# Substitutions in a minibinder against Naegleria profilin

The target is profilin from Naegleria.

Target sequence: MATLPWTQWVQGALLAPSAASGVEAVLLIGKDGAMWGLAGNWNVSPTEAQSLAALLKGWTEQSAPISPTFAGSKFMGIRCDGTEFVCNGPNKTAAVGVVCPKTVVVAMGKLEQARTISAAIGKAVSAVNEYL

Starting binder: SLRSQFSAVLRVVGRLQRRINRAEDRLEEVEGVDEREARRLRRRIRRLRRRLRRYFKIFMRLGDEVEAREAAAAQ

Predicted complex (target, then binder):
């Protein structure tokens, strides 16, 4: 399900400039739960991707924070606003997700860098927003 | 080669993305302050986005072709 062009795109847009961004791993899924891209040695399963899509169905700024599982580890939701969510993972990690019209971009890294990770996602999404 | 063409287009896409990002950062700095420069930047961003759309289509097509050919070769 993950494809070469989408995986290469997330590597280039989010991992390659990672020294400034703090992004250590990236997941790109369609809103139907299909994996479009996965990078950074992050073993997110198709089942986990489908579960994330299910958690985000009908999700709004009034919804409860979500707690998805990525690569076998549960990330505990701490905030959401209907477009972005932030979750705490084990060993002081965070997953930051941005909901686009057709997709969801999730980047993982250190919790202390969550704001930098969020900004990196925003820049990447903005450049190709009509495809996401 | 097909893989070489894919890599070349990926580099072009990356350059265009970085140019758009820099222009958008500059626009944010000058909007409401220097409107002549802001208008120039908006035009430049539109042109860059049109080019990115063209190359991104090629990038996606070449990537799919590389993937299909490599999957077939693995059989």
């Amino acid at each position: 399900m993950a494809t070469l062009p989408w995986t290469q795109w997330v590597q280039g847009a989010l991992l390659a400039p990672s020294a400034a961004s703090g992004v250590e791993a990236v997941l790109l899924i369609g809103k139907d739960g299909a994996m479009w891209g996965l990078a950074g040695n992050w073993n997110v399963s198709p089942t986990e991707a489908q579960s994330l899509a299910a958690l985000l169905k009908g999700w709004t700024e009034q919804s409860a924070p979500i707690s998805p599982t990525f690569a076998g580890s549960k990330f505990m939701g701490i905030r959401c606003d209907g477009t972005e969510f932030v979750c705490n993972g084990p060993n002081k990690t965070a997953a930051v997700g941005v909901v686009c019209p057709k997709t969801v971009v999730v980047a993982m890294g250190k919790l202390e860098q969550a704001r930098t990770i969020s900004a990196a996602i925003g820049k990447a999404v903005s450049a190709v927003n009509e495809y996401l | 080669s097909l893989r070489s063409q894919f890599s070349a287009v990926l580099r072009v896409v990356g350059r265009l993305q970085r140019r758009i990002n820099r222009a958008e950062d500059r626009l944010e700095e000058v909007e409401g302050v220097d409107e002549r420069e802001a208008r120039r930047l908006r035009r430049r961003i539109r042109r860059l986005r049109r080019r990115l759309r063209r190359y991104f289509k090629i990038f996606m097509r070449l990537g799919d072709e590389v993937e299909a050919r490599e999957a077939a070769a693995a059989q």

All structures and binding effects described here are computed predictions, and none has been tested experimentally.

## E24R/L52A/D64E

The first variant, E24R/L52A/D64E, has much lower predicted affinity than its parent, the starting design. Leu52, on the binder's second helix, rests against target Ala127, and the shorter alanine loses that contact. Binder positions 24 and 64 only graze the target before and after. Lost hydrophobic packing is the likeliest cause, though no substitution is isolated.

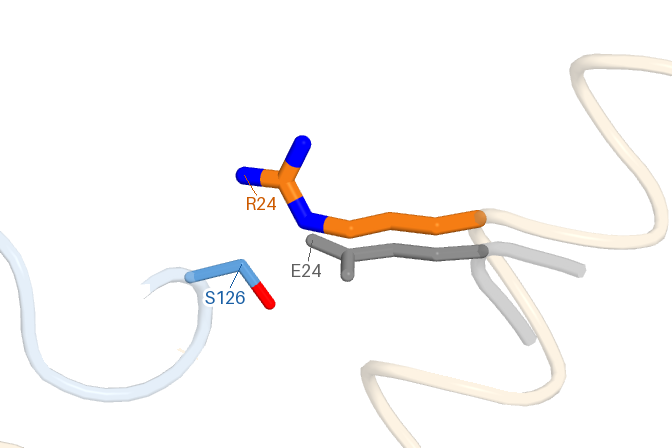
E24R beside target Ser126, with the old side chain gray, the new one orange and the target blue. Dashes in these pictures mark polar contacts in a single prediction; some don't hold up in repeat predictions, and the text doesn't count them.

## F56Y

With F56Y, the modelled interaction gets far weaker. Binder Phe56, on helix 2, nestles among target Trp6, Trp9, Val128 and Tyr131. The variant yields no reliable pose, which suggests that this hydrophobic pocket cannot accommodate the added hydroxyl.

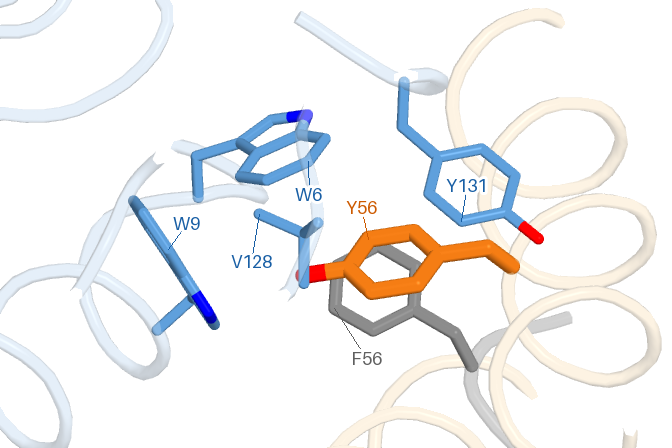
F56Y with target Trp6, Trp9, Val128 and Tyr131.

## F56Q/D64E

F56Q/D64E underperforms badly in silico and cannot be placed confidently on the target. Binder Asp64 only brushes target Pro5 in the parent, so suspicion falls on trading the well-packed phenyl ring for a polar amide.

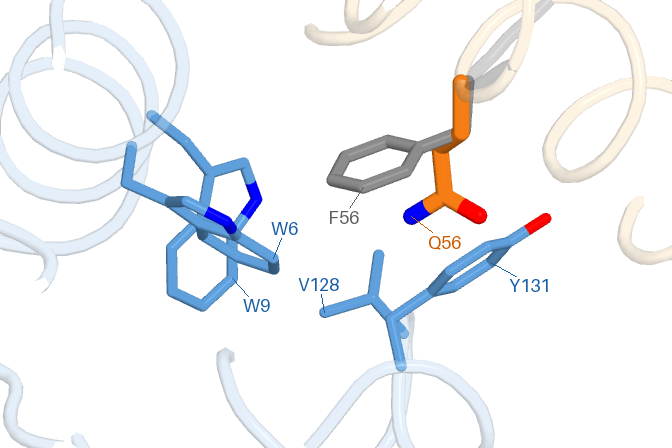
F56Q laid onto the parent's pose, with target Trp6, Trp9, Val128 and Tyr131.

## Q17H/Y55W/G63W

Q17H/Y55W/G63W is expected to be a stronger binder and becomes the parent. On binder helix 1, His17 keeps glutamine's hydrogen bond to target Trp9, while its ring packs against Trp9, Ala13 and Ala124 instead of Ala127. On helix 2, Trp63 covers target Pro5 and Trp6 where glycine made little contact, and position 55 still has no lasting partner.

The pose shifts, drawing binder Phe6 off target Leu4 and Gln8 and bringing binder Leu10 onto target Pro5 and Trp9. Added packing may explain the gain, but no single substitution can be credited.

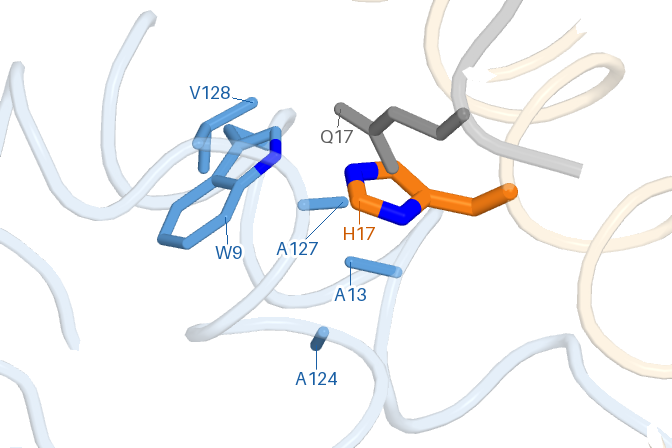
Q17H with target Trp9, Ala13, Ala124, Ala127 and Val128.

## R49K

R49K is predicted to be beneficial and is carried forward. In the current parent, Arg49 on helix 2 scarcely reaches target Ser126, and lysine makes no persistent contact, so the contacts do not explain the gain.

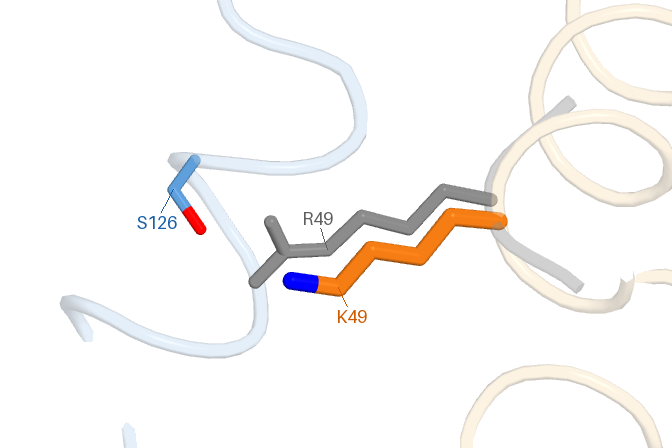
R49K near target Ser126.

## M60L/W63G

M60L/W63G outperforms the parent in silico and replaces it. On helix 2, Leu60 keeps methionine's contacts with target Trp6 and Tyr131 and adds Pro5. Restoring Gly63 gives up tryptophan's packing against target Thr3, Pro5 and Trp6.

The pose moves again: binder Phe6 regains target Leu4 and Gln8, binder Lys49 hydrogen-bonds to target Ser126, and binder Leu10 leaves target Pro5 and Trp9. Branched leucine may fit this nonpolar patch better, or removing the bulky indole may let the helices settle.

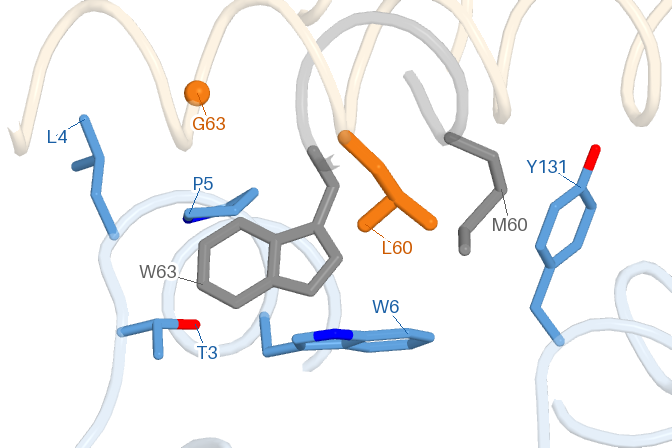
M60L/W63G with target Thr3, Leu4, Pro5, Trp6 and Tyr131.

## R53S

R53S is predicted to be neutral, so the parent stays. Arg53, on binder helix 2, hydrogen-bonds to the backbone of target Ser126 and Ala127 and lies against Glu130. Serine bonds to target Glu130 and Tyr131 instead and preserves a backbone hydrogen bond to Tyr131. One polar arrangement seems to compensate for the other.

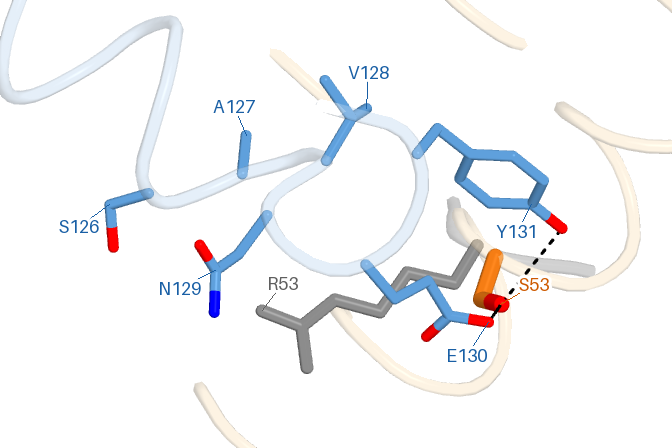
R53S with target residues Ser126 through Tyr131.

## K57W/F59W/V66Y

Predicted affinity is much lower for K57W/F59W/V66Y, all on helix 2. Position 57 still touches target Tyr131, Trp59 adds target Leu4 and Trp6 to phenylalanine's Pro5 and Trp9, and position 66 moves from target Leu4 to Thr3. Elsewhere, binder Lys49 and Arg53 lose their hydrogen bonds to target Ser126. The larger rings may gain local packing at the expense of overall fit.

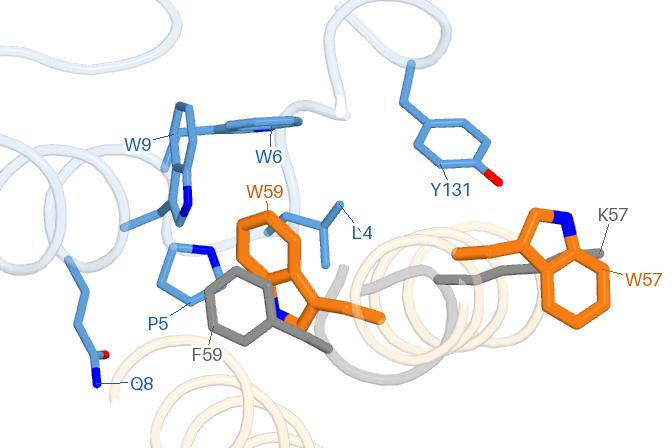
K57W/F59W with target Leu4, Pro5, Trp6, Gln8, Trp9 and Tyr131.

## F6W/E24R/E67D

F6W/E24R/E67D is predicted to be strongly deleterious. On binder helix 1, tryptophan retains phenylalanine's contacts with target Leu4, Pro5 and Gln8, and Arg24 gains a hydrogen bond to target Ser126. On helix 2, the shorter Asp67 still bonds to the backbone of target Leu4 but loses Thr3. Binder His17 also loses its hydrogen bond to target Trp9, so the cost may be spread across the interface.

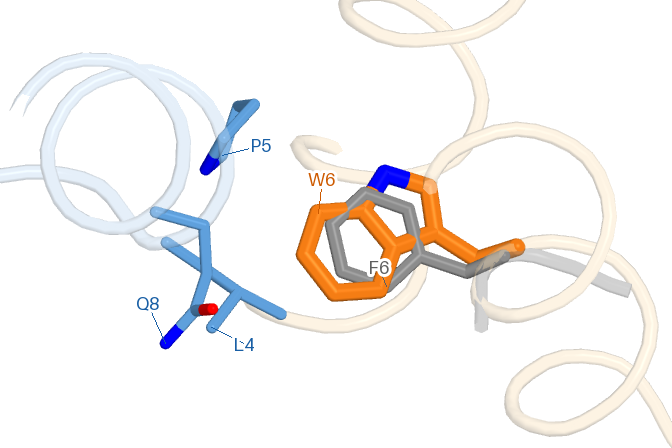
F6W with target Leu4, Pro5 and Gln8.

## K49F/R53Y

K49F/R53Y is expected to be a far weaker binder. In the parent, both helix 2 side chains donate hydrogen bonds around target Ser126. Rigid aromatics plausibly suit this polar edge poorly, but the variant gives no dependable pose to inspect.

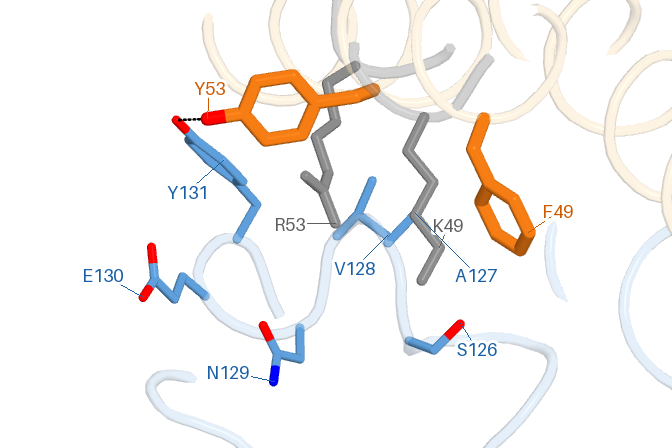
K49F/R53Y with target residues Ser126 through Tyr131.

## S7E/L10K/R69Q

S7E/L10K/R69Q leaves predicted affinity about the same and is not kept. On binder helix 1, Lys10 lies against target Gln8 as leucine does and adds a hydrogen bond, its long hydrocarbon stem probably standing in for leucine. Binder positions 7 and 69 have no stable contact either way.

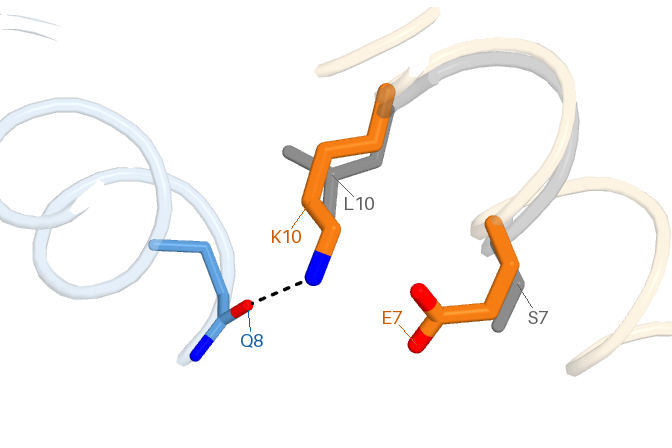
S7E/L10K with target Gln8.

## F6A/D25E/K57W

The modelled interaction gets much weaker with F6A/D25E/K57W. Binder Ala6 keeps target Pro5 but loses Leu4 and Gln8. Further along helix 1, Glu25 lacks aspartate's salt bridge to target Lys123, while Trp57 on helix 2 stays against target Tyr131. The pose shifts, and binder Leu52 leaves target Ala127. Losing the Phe6 ring may loosen the fit, although the other substitutions could contribute.

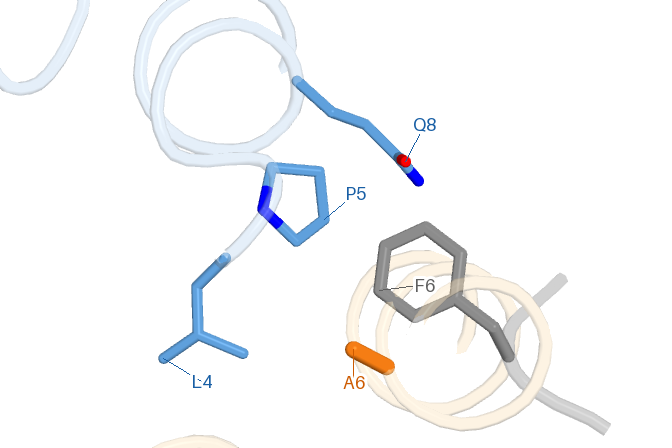
F6A with target Leu4, Pro5 and Gln8.

## R53Q

R53Q performs about as well as the parent in silico and is not adopted. Binder Gln53 keeps backbone hydrogen bonds involving target Ala127 and Tyr131, bonds to Asn129 instead of Ser126, and packs against Val128, Glu130 and Tyr131. As with serine, a different polar side chain appears to find comparable partners.

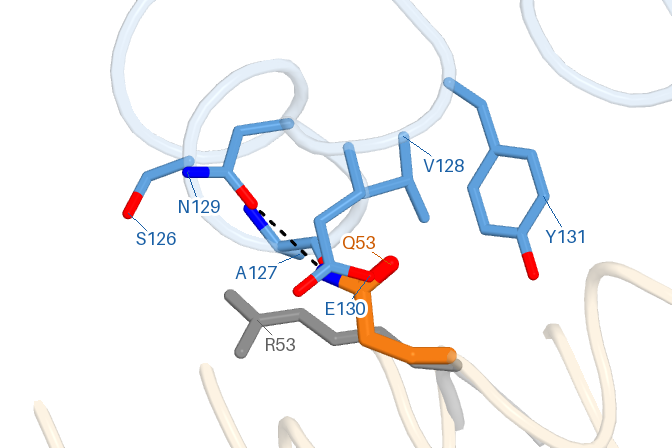
R53Q with target residues Ser126 through Tyr131.

## F56L

F56L sharply lowers predicted affinity, leaving no trustworthy pose. Leucine is hydrophobic but smaller and not flat, so the pocket formed by target Trp6, Trp9, Val128 and Tyr131 seems to need phenylalanine's shape as well as its nonpolar character.

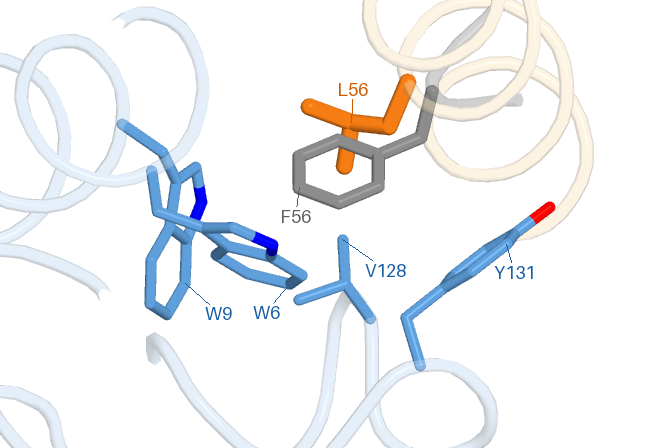
F56L laid onto the parent's pose, with target Trp6, Trp9, Val128 and Tyr131.

## F56W/F59L

F56W/F59L underperforms by a wide margin in silico. Binder Trp56 touches the same pocket residues and reaches target Leu132, while binder Leu59 trades target Pro5 and Trp9 for Trp6. The binder shifts and loses its hydrogen bonds to target Ser126. An oversized ring at 56, a missing ring at 59, or both could be responsible.

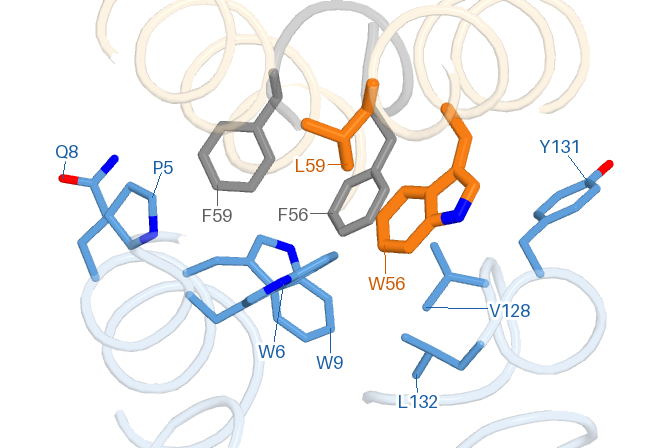
F56W/F59L with target Pro5, Trp6, Trp9, Val128, Tyr131 and Leu132.

## F59I

On its own, F59I is predicted to be highly deleterious. Like leucine, isoleucine contacts target Trp6 instead of Pro5 and Trp9. The pose changes, pulling binder Phe6 off target Leu4 and Gln8. A phenyl ring at 59 probably helps align the helices on the target.

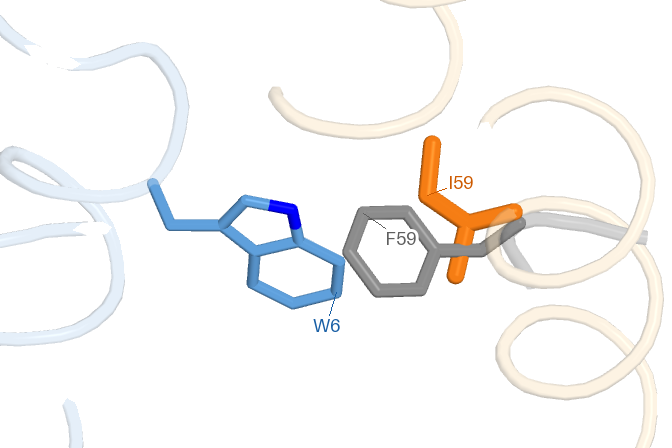
F59I with target Trp6, the parent laid onto the variant's pose.

## H17W/D25E

With H17W/D25E, the modelled interaction is essentially unchanged, and the parent stays. Binder Trp17 loses histidine's hydrogen bond to target Trp9 but spreads over Trp9, Ala13, Lys123, Ala124 and Ala127. Binder Glu25 again lacks the salt bridge to target Lys123. Broader packing may offset the lost polar contacts.

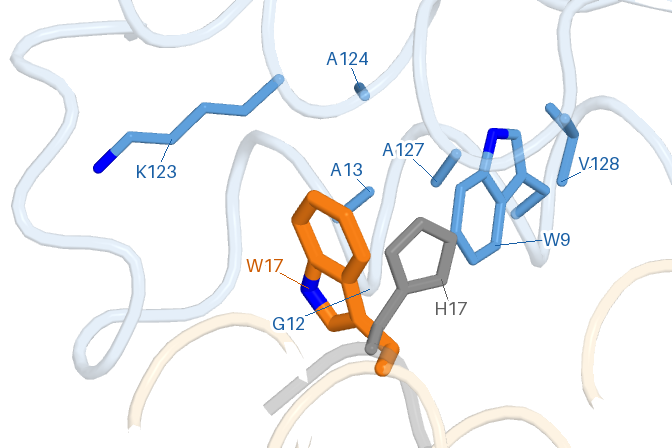
H17W with target Trp9, Ala13, Lys123, Ala124 and Ala127.

## The resulting design

The best design carries Q17H/R49K/Y55W/M60L, and its predicted affinity is much higher than that of the starting binder.

Final sequence: SLRSQFSAVLRVVGRLHRRINRAEDRLEEVEGVDEREARRLRRRIRRLKRRLRRWFKIFLRLGDEVEAREAAAAQ

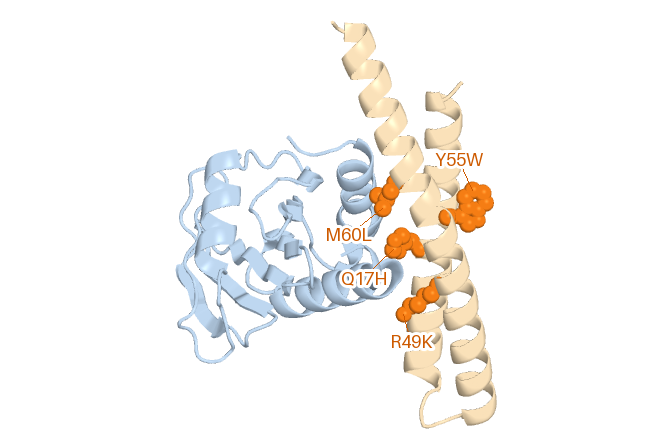
The final complex, with the target pale blue, the binder pale orange and side chains that differ from the start as orange spheres.

## What this target wants from a binder

The predictions favor a closely fitted hydrophobic core against target Pro5, Trp6, Trp9, Val128 and Tyr131, supplied by binder Phe56, Phe59 and Leu60. The case for phenylalanine is clearest, since single substitutions at both 56 and 59 sharply lower predicted affinity.

Around this core, the favored design sets binder Phe6, Val66 and Glu67 against target Leu4, binder Leu52 against target Ala127, and binder Asp25 opposite target Lys123. A ring at binder position 17 meets target Trp9 and Ala13. These preferences are less certain because they come from combined substitutions.

Near target Ser126, the predictions favor polar side chains: lysine over arginine at binder position 49, and arginine, serine or glutamine at 53. They argue against replacing either core phenylalanine and, more tentatively, against making 49 and 53 aromatic together, trimming binder Phe6 or Leu52 to alanine, or crowding the core with larger rings.